# Substitutions in a minibinder against a Pasteurellaceae abortive infection protein

The target is the abortive infection bacteriophage resistance protein from Pasteurellaceae.

Target sequence: MKPQKIWKSFQEQLDLLDERELVIEDKKNALGYLKKIGYYRLSGYLYSFRQIDEENPKNRLDNFISGSRFEDVKALYLFDKKLRQLALDALERIEIAL

Starting binder sequence: DEIDELKEYIKKLRKEARELKNLSKKEIDELEGRLKRAEKRLDDVEDKYKEEVKELPPQARKLAEKLYKKYLKAVDEYLDFIEEIIEKHKSQ

Computed backbone of the complex, before any changes:
């Protein structure tokens, strides 16, 4: 089932990233990861790798910064997830009701 | 993003902490011990950040630093709130 009202398959989403020059070294693995996480969640991390429009610096272009890899986006996502879990662990030391 | 989920969790924790009433000295001492252990776990978070950030590509490192600072701030603000609760009960 596709997110939103736009009818794009996971493969079509992957093809769009490739067209925008995101380096995808292992397309099968990337497809699997896209299916697991979902494009909406991944898109927040993808945005950070998009080129800045120098004429309108508040905007991002559709194309990615040269040399950006799907694995870089994945690494950032996994880093964020790990950091969140460590923060939660710290908080859980106090959570217990007295 | 993941930080928003953490912030909602902290909001829940603050609500529960406000319901703490009439804490005994033993319970205050226990809470102080838990606060100290949580602060130590934040040292582990910093160590993990330093390890993991080195493995990131340069363009992701600034983003990772920004994320780390957001997590640290969110957790530190909660720990400060817990410390206030402890001090309030000690002044009784």
């Amino acid at each position: 089932m596709k997110p939103q009202k736009i009818w794009k398959s996971f493969q079509e989403q992957l093809d769009l990233l490739d067209e925008r020059e995101l380096v995808i070294e292992d397309k099968k693995n990337a497809l699997g990861y896209l299916k697991k996480i979902g494009y909406y969640r991944l898109s927040g991390y993808l945005y950070s790798f998009r080129q800045i429009d120098e004429e309108n610096p508040k905007n991002r272009l559709d194309n990615f910064i040269s040399g950006s890899r799907f694995e870089d986006v994945k690494a950032l996502y996994l880093f964020d997830k790990k950091l969140r879990q460590l923060a939660l662990d710290a908080l859980e030391r106090i959570e217990i009701a007295l | 993003d993941e930080i928003d989920e953490l912030k909602e969790y902290i909001k829940k924790l603050r609500k529960e902490a406000r319901e703490l009433k009439n804490l005994s000295k033993k319970e205050i001492d226990e809470l102080e011990g838990r606060l100290k252990r949580a602060e130590k776990r934040l040292d582990d978070v910093e160590d993990k950040y330093k390890e993991e950030v080195k493995e990131l590509p340069p363009q992701a490192r600034k983003l990772a630093e920004k994320l780390y600072k957001k997590y640290l701030k969110a957790v530190d603000e909660y720990l400060d709130f817990i410390e206030e609760i402890i001090e309030k009960h000690k002044s009784q």

All structures and effects described here are computed predictions, not measurements, and real binding may differ.

## Y9G

Tyr9, in the binder's first helix, rests against target Leu88 and Leu91. Replacing it with glycine lowers predicted affinity. The variant cannot be placed reliably on the target, so its contacts are unknown. Glycine probably leaves the leucines uncovered and may also loosen the helix.

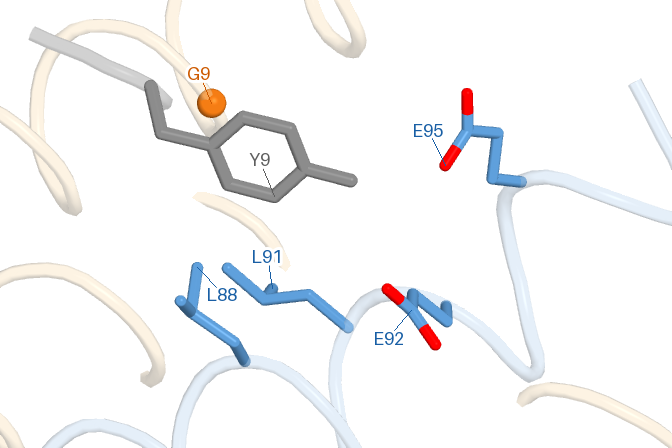
Y9G near target Leu88, Leu91, Glu92 and Glu95, with the old side chain gray, the new one orange and target residues blue. The close-ups each come from a single predicted structure, whose polar contacts are dashed; a bond that most other predictions lack is treated as absent in the text.

## Y71H

Tyr71, in the binder's third helix, hydrogen-bonds to the side chain and backbone of target Asp80 and lies against Leu83 and Arg84. Histidine here is predicted to improve binding greatly, and Y71H is carried forward.

His71 keeps the bond to the Asp80 side chain and the contacts with Leu83 and Arg84. Elsewhere, binder Lys12 gains a salt bridge to target Glu95, and binder Leu67 reaches target Tyr45. The smaller ring may satisfy the aspartate while letting the helices settle more comfortably.

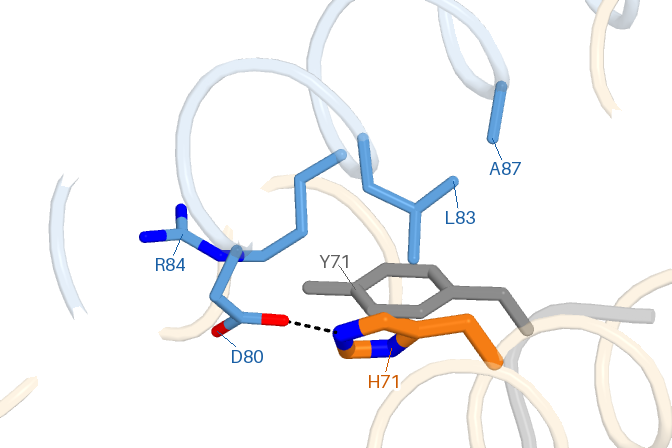
Y71H with target Asp80, Leu83, Arg84 and Ala87.

## L56E

Leu56, in the loop between the binder's second and third helices, touches target Ala75 and Phe79. With glutamate in its place, predicted affinity falls sharply relative to the Y71H design. No dependable binding geometry emerges. A likely cause is the cost of burying a charge against these nonpolar residues.

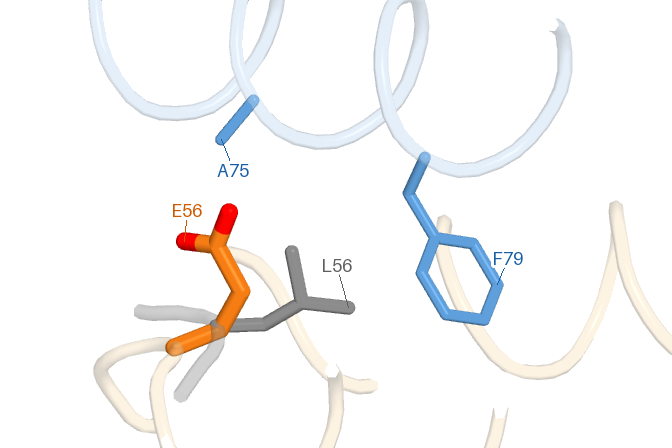
L56E overlaid on the earlier design's pose, beside target Ala75 and Phe79.

## L56V

Valine shortens the same binder leucine, which spans target Ala75 and Phe79. Predicted affinity is essentially unchanged, and Leu56 stays. Val56 keeps the contact with Phe79 but loses Ala75, suggesting that Phe79 is the more important partner for this position.

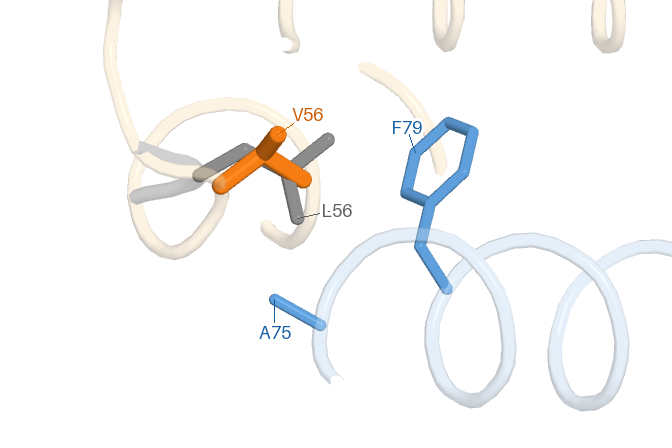
L56V beside target Ala75 and Phe79.

## D1W/L13F/L56F

Aromatic residues replace binder Asp1, which grazes target Tyr40; first-helix Leu13, which touches target Leu91 and Glu95; and Leu56, over target Ala75 and Phe79. Together they are predicted to destabilize the complex.

Trp1 meets target Gly44 and Tyr45, and Phe56 adds target Leu76. Target Glu95, however, loses both its contact with binder position 13 and its salt bridge to binder Lys12. The added bulk apparently fails to repay what it disturbs, although no single substitution can be blamed.

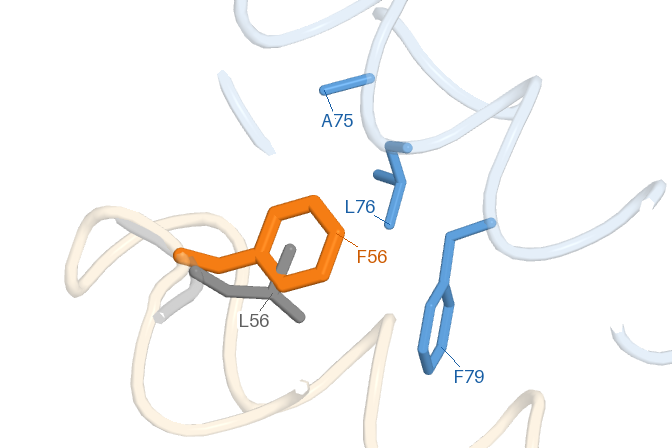
L56F with target Ala75, Leu76 and Phe79, the old binder superimposed on the new pose.

## L42P

Leu42, in the binder's second helix, contacts target Ala90. The predicted effect of proline here is negative. Pro42 makes no persistent target contact, and more distant packing changes too, with binder Leu63 and Leu67 losing target Phe49 and Tyr45, respectively. Proline lacks the backbone hydrogen needed for helical bonding and probably distorts the helix.

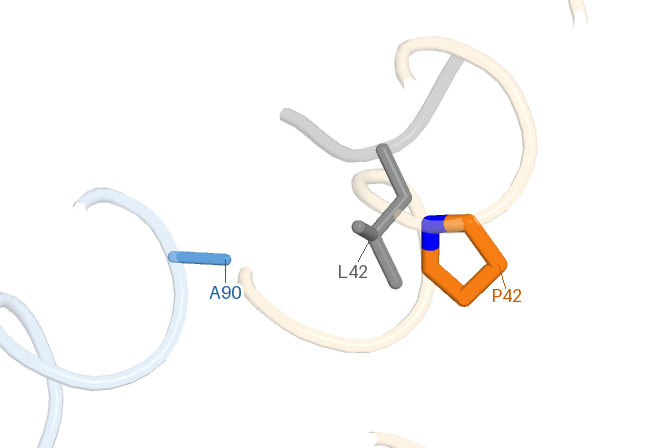
L42P next to target Ala90.

## D1W/Y49W/Y68W

Tryptophan replaces binder Asp1, at the edge of target Tyr40; second-helix Tyr49, against target Phe79; and third-helix Tyr68, against target Leu83. The combination is predicted to impair binding.

Trp1 touches target Gly44, Trp49 spans Phe79 and Leu83, and Trp68 stays on Leu83. Binder Lys48 also comes close to target Lys82. Charge repulsion or crowding around Leu83 could contribute, but the individual effects cannot be separated.

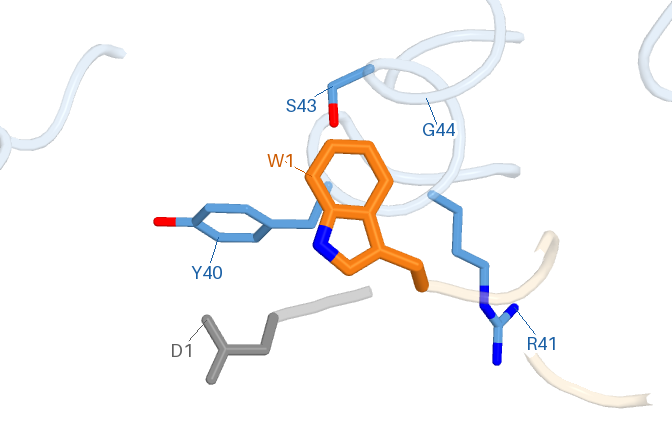
D1W near target Tyr40, Arg41, Ser43 and Gly44, the old binder superimposed on the new pose.

## E39R

This substitution reverses the charge of Glu39, a residue of the binder's second helix with no lasting target contact. The predicted effect is about neutral, and it is not kept. Arg39 also stays clear of the target, which probably explains why either charge is tolerated.

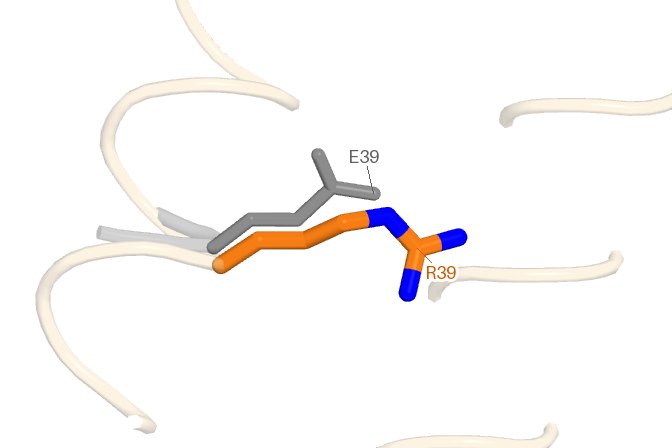
E39R, with no target residue near enough to be shown.

## L20F/A64Q/L67E

Binder Leu20 lies in a loop and has no stable target partner. In the third helix, Ala64 touches target Phe79, while Leu67 sits among target Tyr45, Leu76 and Asp80. Changing them to phenylalanine, glutamine and glutamate, respectively, is predicted to destabilize the complex severely.

The variant's placement is too uncertain to assign contacts. Glu67 would plausibly repel Asp80, and Gln64 may crowd Phe79, though neither is tested alone.

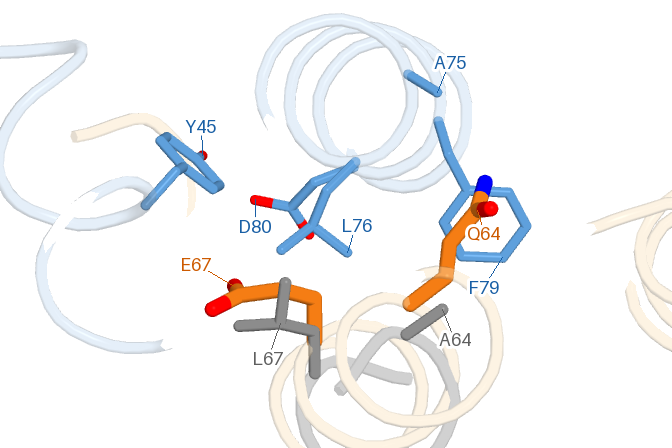
A64Q/L67E overlaid on the earlier design's pose, with target Tyr45, Ala75, Leu76, Phe79 and Asp80.

## L67W

Here only binder Leu67, the partner of target Tyr45, Leu76 and Asp80, changes, becoming tryptophan. Predicted affinity falls steeply. Despite its size, Trp67 retains only Leu76. The rigid indole seems unable to fit the space that leucine fills, so hydrophobicity alone appears insufficient.

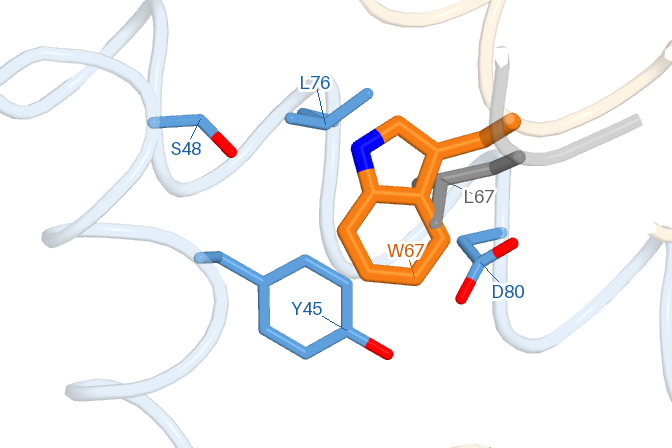
L67W among target Tyr45, Ser48, Leu76 and Asp80.

## D1S

Serine replaces the binder's N-terminal Asp1, which only brushes target Tyr40. This is predicted to impair binding. Ser1 has no consistent partner, and the salt bridge from binder Lys12 to target Glu95 disappears. The local contacts do not explain the result, though the lost negative charge may matter at longer range.

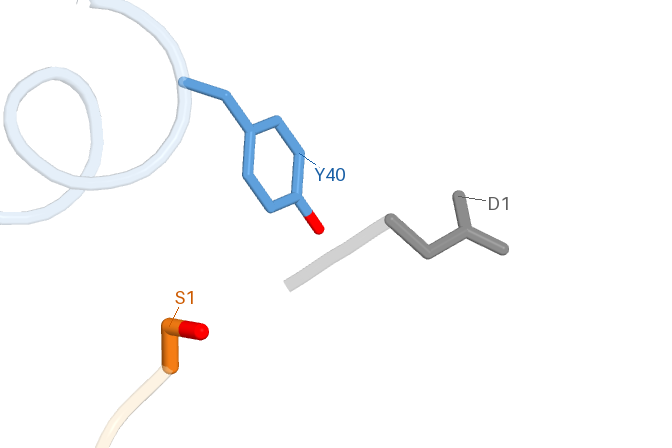
D1S near target Tyr40, the old binder superimposed on the new pose.

## E27L

Glu27, in the binder's second helix, has no sustained target contact in the best design so far, still the Y71H variant. Leucine here has a strongly negative predicted effect.

Leu27 does not engage the target either, but the binder shifts. Its Glu2 and Ile3 move onto target Leu88, while its Leu6 loses target Ala87 and its Tyr9 loses target Leu88 and Leu91. The effect therefore seems indirect.

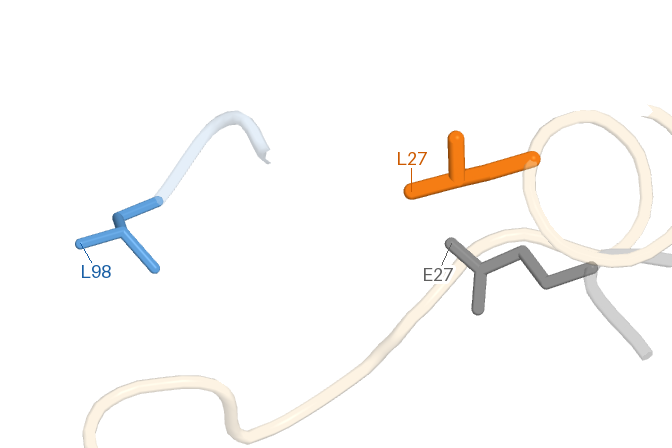
E27L near target Leu98.

## E27W

The same unengaged binder glutamate becomes tryptophan. The substitution is predicted to destabilize the complex markedly, even though Trp27 reaches target Leu98. That contact does not account for the loss. Since both hydrophobic replacements fare badly, the charge or polarity of Glu27 may help maintain the binder's fold or orientation.

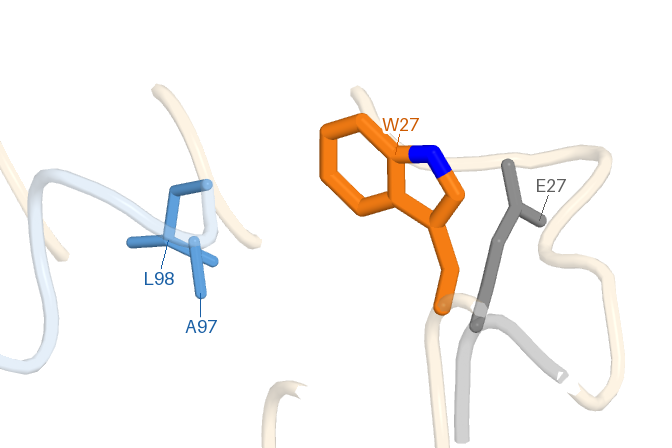
E27W beside target Ala97 and Leu98.

## E30Y

One helical turn along, binder Glu30 makes glancing contact with target Leu98. With tyrosine there, predicted affinity falls. Tyr30 lies against target Ile96, which offers no clear explanation. This edge of the binder may simply be better served by a charged residue.

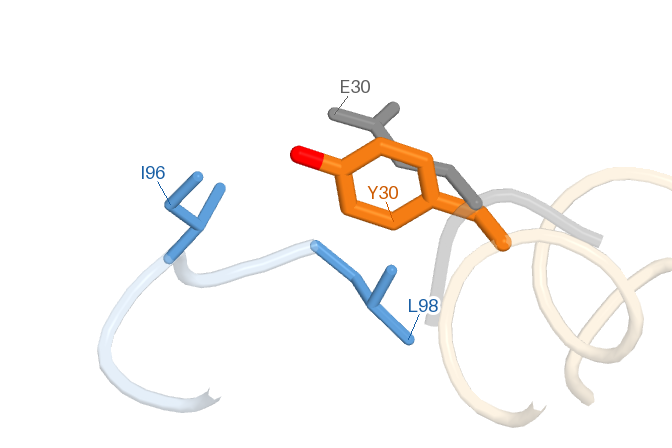
E30Y with target Ile96 and Leu98.

## A38S

Ala38, in the binder's second helix, sits against target Ile94, and serine adds a hydroxyl to it. Predicted affinity rises, so A38S joins Y71H in the best design so far.

Ser38 hydrogen-bonds to the backbone of target Ala90 and Glu92. The binder's first helix also changes partners: Tyr9, Lys12 and Leu13 release target Glu95, while target Arg93 gains a contact with binder Leu13 and a salt bridge with binder Glu16. The benefit plausibly comes from adding hydrogen bonding with very little bulk, though the rearrangement may contribute.

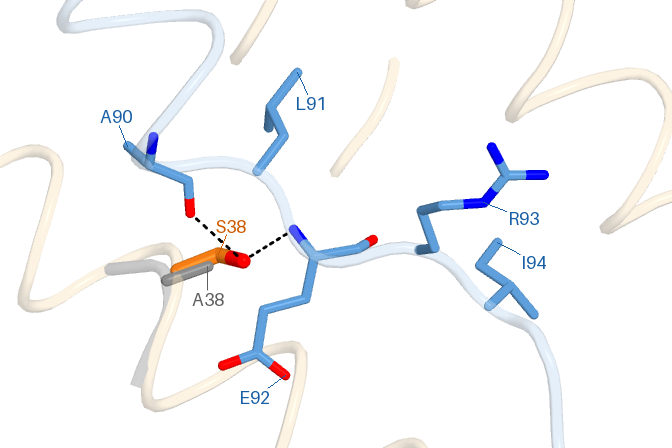
A38S with target residues Ala90 through Ile94.

## Y9H/Q59M/L72M

Binder Tyr9 now touches target Leu88, Leu91 and Arg93. In the third helix, Gln59 hydrogen-bonds to target Ser68, and Leu72 has no regular target contact. Histidine at position 9 and methionine at the other two are together predicted to stabilize the complex, and all are kept.

His9 stays on Leu88 and hydrogen-bonds to target Glu92. Met59 lies along target Ser68 and Asp72, and Met72 just reaches target Ala87. Binder Glu5 gains a salt bridge to target Arg84, while binder Glu2 and Glu16 lose theirs to target Arg41 and Arg93, respectively. The new hydrogen bond and methionine packing may outweigh these losses, but the gain can be assigned only to the set.

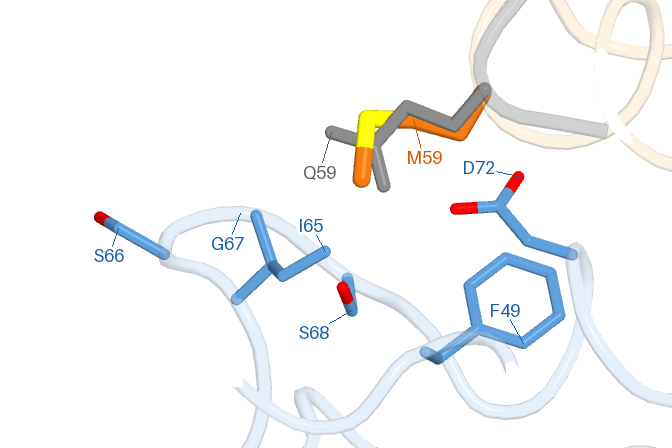
Q59M near target Phe49, Ile65, Ser68 and Asp72.

## What the predictions favor

The best design overall is Y9H/A38S/Q59M/Y71H/L72M, whose predicted affinity is far above that of the starting binder.

Final sequence: DEIDELKEHIKKLRKEARELKNLSKKEIDELEGRLKRSEKRLDDVEDKYKEEVKELPPMARKLAEKLYKKHMKAVDEYLDFIEEIIEKHKSQ

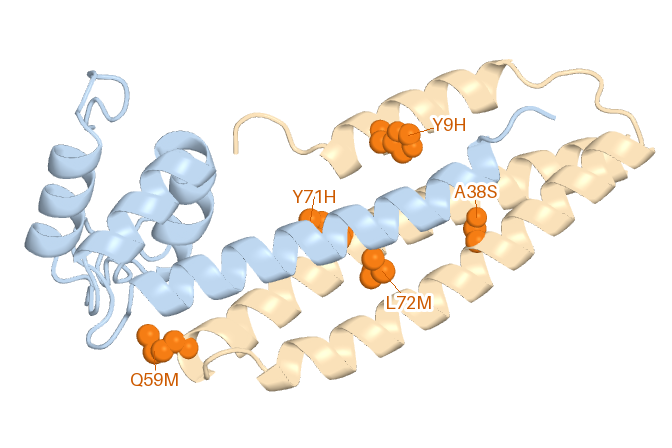
The final complex, with the target pale blue, the binder pale orange and side chains that differ from the start as orange spheres.

The predictions favor a binder that covers the target's nonpolar helical surface with closely fitting side chains. Binder Tyr49, Leu56 and Ala64 surround target Phe79, and valine is also tolerated at position 56. Binder Leu63 and Leu67 cover target Leu76, while binder Tyr68 and Val45 meet target Leu83 and Leu86, respectively. Further along, binder Leu6 lies on target Leu88, and binder Ile10, Leu13, Val75 and Tyr78 enclose target Leu91.

Compact hydrogen-bonding residues are favored where the target offers an acceptor: binder His71 for target Asp80, and binder Ser38 for the backbone of target Ala90. Binder His9, bonded to target Glu92, fits this pattern, although it is supported only together with Met59 and Met72. Binder Glu5 and Glu52 add salt bridges to target Arg84 and Lys82.

On the binder, the predictions disfavor glycine at position 9, proline at 42, glutamate at 56 and tryptophan at 67. They also favor keeping the acidic Asp1, Glu27 and Glu30, despite their scant contact with the target. Every variant that introduces tryptophan, phenylalanine or tyrosine loses predicted affinity, even when the ring finds new contacts.